Designing a minibinder against thymidine kinase

This site on thymidine kinase poses a problem of mixed chemistry. Much of it consists of loops, where oily side chains lie among charged groups and exposed backbone. A binder has to cover the nonpolar surface while replacing the hydrogen bonds that polar groups would otherwise make with water.

Target sequence: MFLENTVNHKEQFGWIEVICGSMFSGKTEELIRRLKRAQFAKQKVEIFKPSVDIRYNEDMVVSHDANEIRSTPVPAAANIPILADGCDVVGIDEAQFFDDEIVRVCNDLANKGIRVIVAGLDMDFKGNPFGPMPNLMATAEYVTKVHAICTRTGNLAQFSYRKAASDALVLLGETENYEPLSRAAYYKAMRSEKSQSTNTNKMEQLDFNSEDSNA

Starting design, a helical minibinder of 90 residues: MSYVQLILFQLKKLAKKFKDPELKKKVEEKIKKYESISDENLDEAVKVFTEILQLDEQQENLTGSEMMYRDYLKQQLKELARRRREKKKQ

Structure prediction before any mutation:
Amino acid sequence: MFLENTVNHKEQFGWIEVICGSMFSGKTEELIRRLKRAQFAKQKVEIFKPSVDIRYNEDMVVSHDANEIRSTPVPAAANIPILADGCDVVGIDEAQFFDDEIVRVCNDLANKGIRVIVAGLDMDFKGNPFGPMPNLMATAEYVTKVHAICTRTGNLAQFSYRKAASDALVLLGETENYEPLSRAAYYKAMRSEKSQSTNTNKMEQLDFNSEDSNA
Amino acid sequence: MSYVQLILFQLKKLAKKFKDPELKKKVEEKIKKYESISDENLDEAVKVFTEILQLDEQQENLTGSEMMYRDYLKQQLKELARRRREKKKQ
Repeated sequence: MFLENTVNHKEQFGWIEVICGSMFSGKTEELIRRLKRAQFAKQKVEIFKPSVDIRYNEDMVVSHDANEIRSTPVPAAANIPILADGCDVVGIDEAQFFDDEIVRVCNDLANKGIRVIVAGLDMDFKGNPFGPMPNLMATAEYVTKVHAICTRTGNLAQFSYRKAASDALVLLGETENYEPLSRAAYYKAMRSEKSQSTNTNKMEQLDFNSEDSNA
Repeated sequence: MSYVQLILFQLKKLAKKFKDPELKKKVEEKIKKYESISDENLDEAVKVFTEILQLDEQQENLTGSEMMYRDYLKQQLKELARRRREKKKQ
């Protein structure tokens, strides 16, 4: 049993929770679930997201049939502390699209006694770390990785796979271009695409690069 | 902050990340023209934003993060165009 509760109440520190995973893994739904529980407990909550969006008073980040929690688009991470004044809990969605300043902002909010819940993609579609997410995951007290279901195998999916562009996809192009894949399906798909492009280029390069002719 | 102001902010962020110097110059010229546009001219804002995203598509050696960011911007632009159509019906 831990006996430090009475001492720590006087300092009133918050903390950081990170919800990470691929596209279609339910990160936003989990963020909303946690924020609704905070609202039920009479806490003041706000959700922020990066503003490619527009000053938005009608965007709703909601689960079906529950209390609506509106997201506030912000142009920069530095806007969040100003708009979060008086909040008990701050949600941050699409955190992968913020610059690294979001890491400092989340820590500052937590140090002021605010519970900070961050949702974002941990990897881009090439499997590389996404923006500030590794540093957010490192500084957070809690990290939850959520999974989608692989569209090709039905296993748990942790990768966002970007489908090869077609003329129609280039014109429409956005989230419809992605599917969640398991590790096995993801690397099979990536290897198949690379082999198709590489075999074409490799066949031409091998014909071109006869070593004896160039030496 | 108005729609146009927020869009301008995002376009400037994208322009700073352009790697190709000739494409970056074209983007900066489009942004300069756009800065003179009224906040109420959403049709022109959507047009300029679309043109800049097309220039971004011409860039080479983009990371997966940069390509996903472009796709996110396209989705936001599509939603903006949808709202414009709904407003005109009223």

All structures, and all gains or losses of binding, are computed rather than measured. Each candidate mutates the best binder so far, the incumbent, and is compared with it. Residues belong to the binder unless marked as the target's.

Q: What happens with G64->F, Y72->E, L73->A and K78->Q, all in helix 4?

A: Predicted binding is greatly reduced, and the starting design stays. In it, G64 lies lightly against the target's D124 to K126 loop, Y72 meets target P50 and F97, L73 rests on target V52, and K78 forms a salt bridge with target E174. The candidate cannot be placed reliably, so neither a mutation nor a lost contact can be singled out.

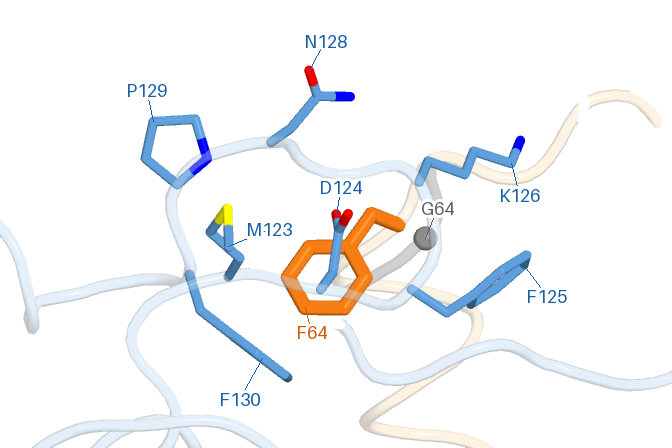
G64->F is overlaid on the earlier pose near target D124, F125 and K126, with the old residue gray, the new orange and the target blue. Here and below, any dashes link polar atoms that lie close in one sampled model; the description keeps to bonds found in a majority of the models.

Q: What does R84->A do, farther along helix 4?

A: The modelled interaction gets stronger, and this candidate becomes the incumbent. Neither side chain holds a lasting contact with the target. Elsewhere, K13 and R83 gain hydrogen bonds to the backbone of target F97 and I54, respectively, and E79 settles against target I54. The benefit appears indirect, and its cause is unclear.

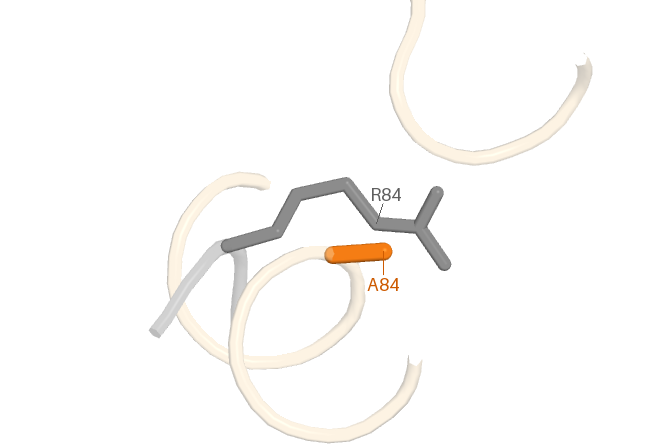
R84->A is shown with no target residue near enough to draw.

Q: How does S65->G fare, near the start of helix 4?

A: Predicted binding is essentially unchanged, so the incumbent keeps serine. Glycine gives up the side-chain hydrogen bond to target D124 and the packing against target F130, but retains the backbone bond to D124. The serine side chain therefore seems dispensable.

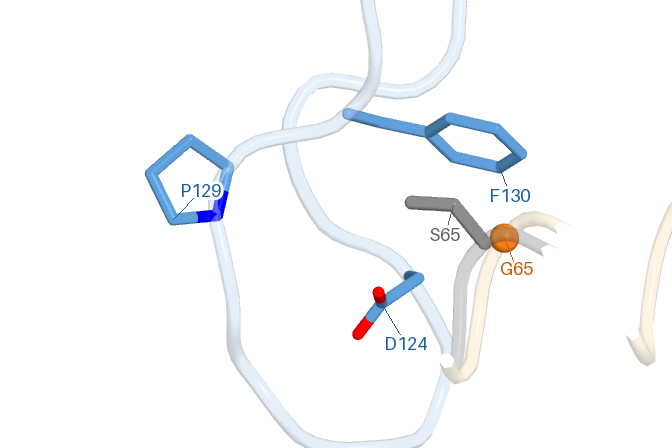
S65->G appears beside target D124, P129 and F130.

Q: And G64->Y, one residue earlier?

A: Predicted affinity falls sharply, and glycine stays. Tyrosine lies against target D124, F125 and K126, but glycine's backbone hydrogen bond to D124 disappears, as do the backbone bonds from L62 and S65 to that loop. A bulky side chain probably holds the two backbones apart, which would also fit the earlier phenylalanine candidate.

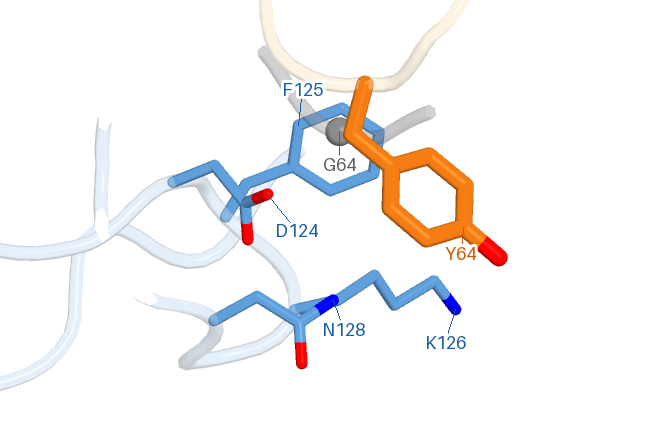
G64->Y is drawn with target D124, F125 and K126.

Q: What follows from Q10->R in helix 1, T63->Q in a loop, and G64->I and E79->L in helix 4?

A: This candidate is expected to be a much weaker binder and is dropped. In the incumbent, Q10 hydrogen-bonds to target S51, T63 grazes target K126, and E79 leans on target I54 and R55. No trustworthy pose emerges for comparison. Bulk at position 64 is again a suspect, though the other mutations may contribute.

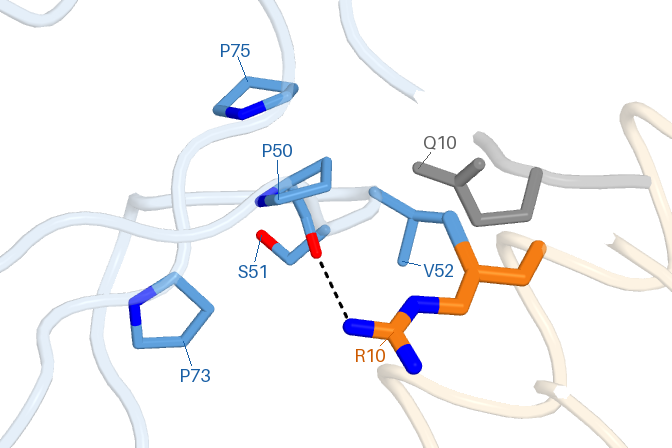
Q10->R is shown near target S51, V52 and P75.

Q: What is the effect of L53->N in helix 3?

A: The modelled interaction gets weaker, so leucine remains. Neither residue steadily touches the target, yet the binder shifts, and Y3, F9 and K13 lose their respective contacts with target I54, P75 and F97. Replacing an oily side chain with a polar one may disturb the binder's own packing.

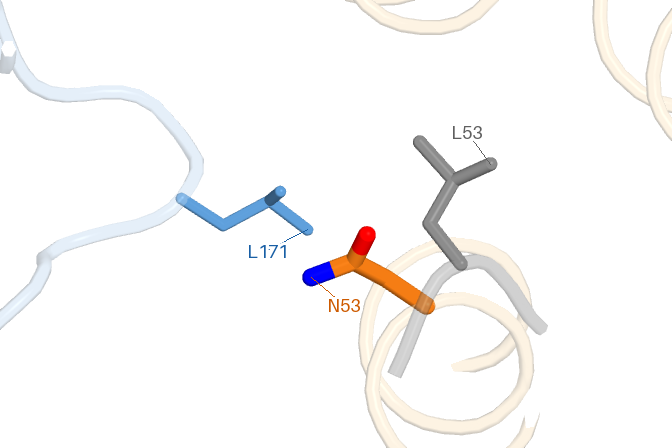
L53->N appears near target L171, with the old binder overlaid on the new pose.

Q: What about the charge reversal K74->E in helix 4?

A: Predicted affinity falls, and the incumbent stands. Lysine only brushes target L171, while glutamate finds no stable partner. The pose moves, shedding the same helix 1 contacts. The new charge may suit this acid-bearing site less well, but no direct contact establishes that.

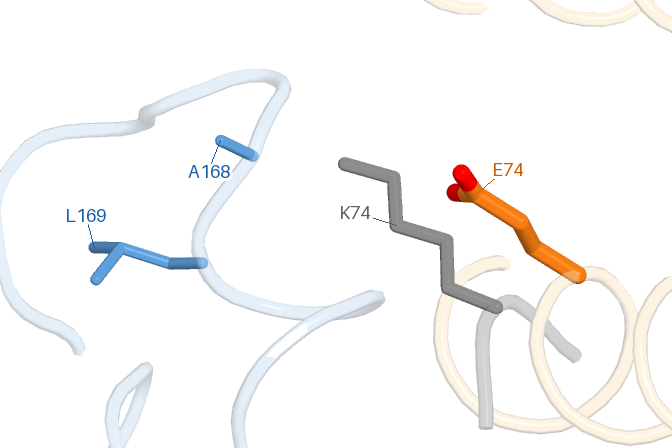
K74->E is drawn beside target A168 and L169.

Q: How does the neighboring mutation Q75->A compare?

A: Predicted binding holds about level, and the mutation is not kept. Glutamine skims target R55 and E174, whereas alanine sits against E174. The amide apparently adds little.

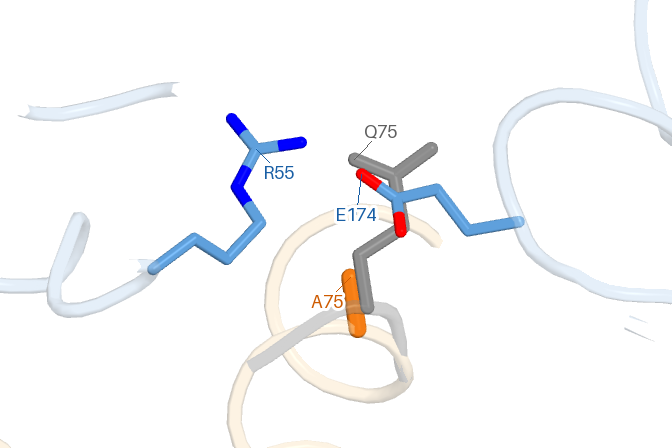
Q75->A is shown with target R55 and E174.

Q: What comes of L53->M in helix 3, L62->I in the following loop, and S65->T and L77->Q in helix 4?

A: Predicted binding is reduced, and all are discarded. I62 and T65 preserve their predecessors' contacts with target K126, D124 and F130, and position 53 still has no lasting partner. Q77 loses leucine's contact with target L171, while E79 leaves target I54 and R55. Lost packing is a plausible cause, but no mutation is isolated.

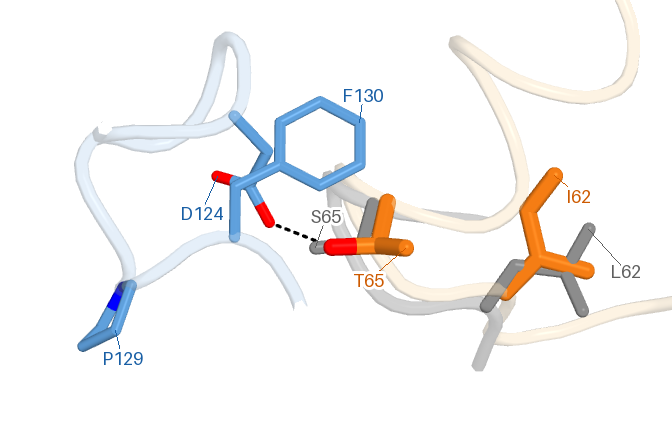
S65->T and L62->I appear with target D124, P129 and F130.

Q: What does D71->N do in helix 4?

A: The modelled interaction gets far weaker, so aspartate stays. D71 forms a salt bridge with target R162 and a hydrogen bond with target Y178. Asparagine loses both and bonds to the backbone of target E176 instead. Since the two side chains are similar in size, the missing charge is the likely cause.

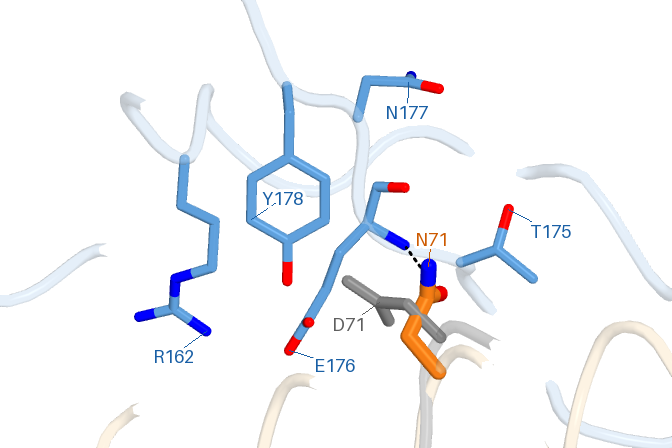
D71->N is drawn among target R162, E176 and Y178.

Q: What happens with L8->K and Q10->N in helix 1, S36->G in helix 2, and Q75->L in helix 4?

A: Predicted affinity rises, and all four pass into the new incumbent. N10 keeps glutamine's hydrogen bond to target S51 and adds bonds to the backbone of target S51 and V52. L75 nestles against target R55 and L172, where glutamine made only glancing contacts, and Y72 gains a hydrogen bond to target E94. Positions 8 and 36 stay out of steady contact. The shorter amide and the leucine are plausible contributors, but the gain belongs to the set.

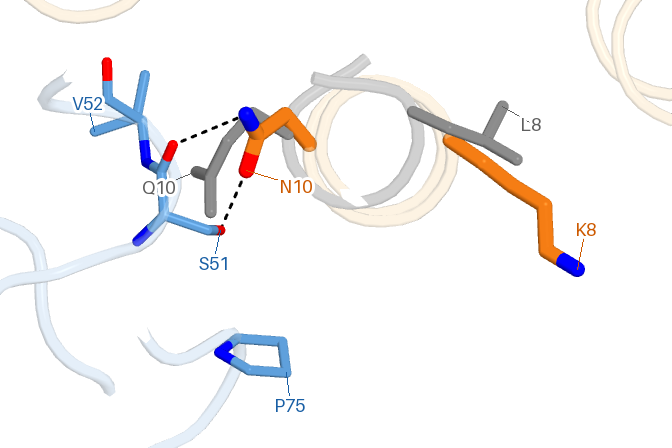
Q10->N and L8->K are shown with target S51, V52 and P75.

Q: How does N10->V fare in helix 1?

A: Predicted binding is greatly reduced, and asparagine is retained. Valine still touches target V52, but its side chain cannot hydrogen-bond. The pose shifts, and Y3 and F9 lose their hold on target I54 and P75. This suggests that polar bonds at position 10 anchor the helix.

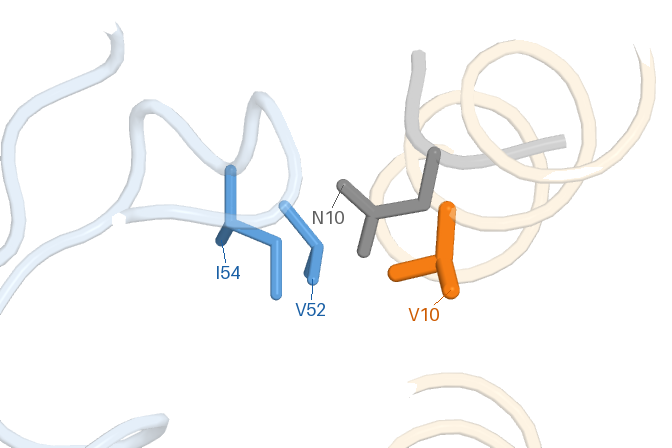
N10->V appears near target V52 and I54, with the old binder overlaid on the new pose.

Q: What is the effect of Y72->K in helix 4?

A: Predicted affinity hardly moves, so tyrosine stays. It contacts target V52, D53, R55 and F97 and hydrogen-bonds to target E94. Lysine keeps the F97 contact and forms salt bridges with target D53 and E174. Charge pairing seems to compensate for the lost ring.

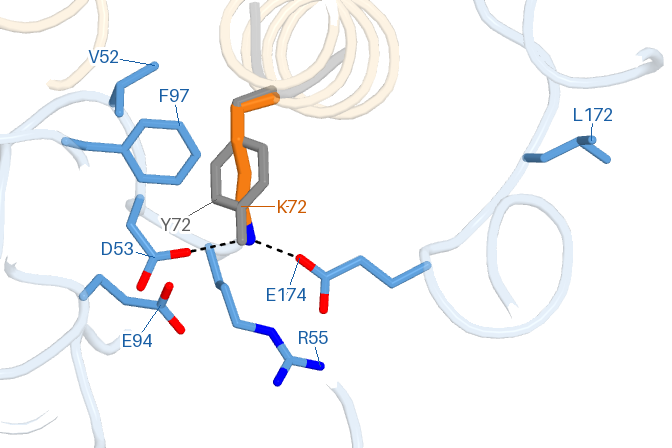
Y72->K is drawn among target D53, E94, F97 and E174.

Q: What follows from F9->L in helix 1 with Y69->V, D71->E and K78->R in helix 4?

A: The candidate is expected to be a far weaker binder, and the incumbent remains. L9 still meets target P75, V69 keeps target F97 but loses V52, and position 78 stays marginal. E71 retains the links to target R162 and Y178, although M68 loses its contact with Y178. The longer acid or the smaller residue at 69 may alter the fit, but these modest changes do not clearly explain so large a loss.

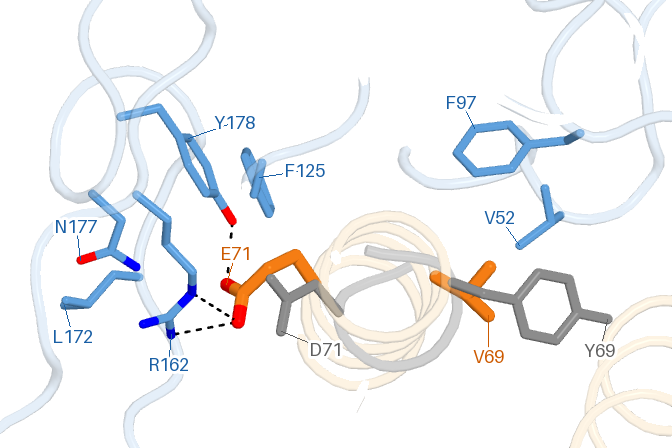
D71->E and Y69->V are shown with target V52, F97, R162 and Y178.

Q: What comes of M68->Y, Y72->I, L77->F and K78->R in helix 4?

A: The modelled interaction gets much weaker, and none is kept. In the incumbent, M68 fits among target M23, D124, F125, F130 and Y178, Y72 makes broad contact, and L77 and K78 make little or none. The candidate has no dependable pose. A rigid ring may not fit where flexible methionine does, but that mutation is not tested alone.

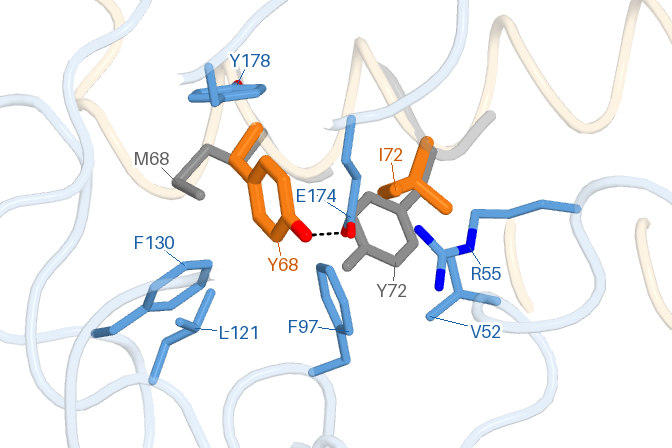
M68->Y and Y72->I appear with target V52, F97, F130 and Y178.

The best design carries L8->K, Q10->N, S36->G, Q75->L and R84->A, and is expected to be a much stronger binder than the starting design.

Final sequence: MSYVQLIKFNLKKLAKKFKDPELKKKVEEKIKKYEGISDENLDEAVKVFTEILQLDEQQENLTGSEMMYRDYLKLQLKELARRAREKKKQ

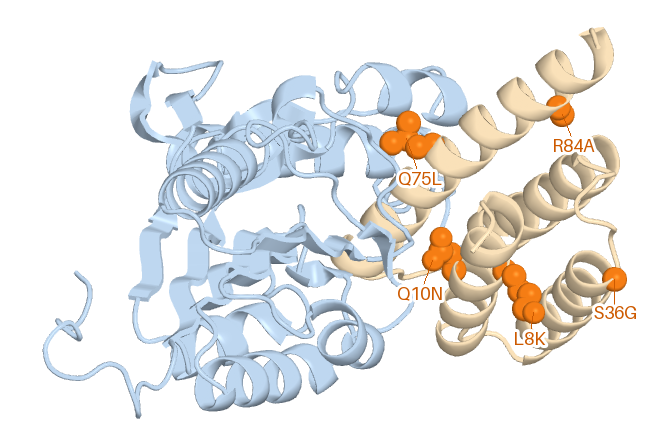
The final complex shows the target in pale blue, the binder in pale orange and the mutated side chains as orange spheres.

The predictions favor glycine at position 64, where the binder's backbone bonds to the target's D124 loop, aspartate at 71 facing target R162, and a hydrogen-bonding amide, asparagine in the best design, at 10 beside target S51 and V52. Around these, M68, Y69 and L75 supply nonpolar packing, though the evidence for each comes from combined mutations. There is latitude at 65 for serine or glycine, and at 72 for tyrosine or lysine. The predictions argue against bulk at 64, a neutral residue at 71 and a nonpolar one at 10. They also disfavor asparagine at 53 and glutamate at 74, positions that make little contact yet appear to influence how the whole binder sits.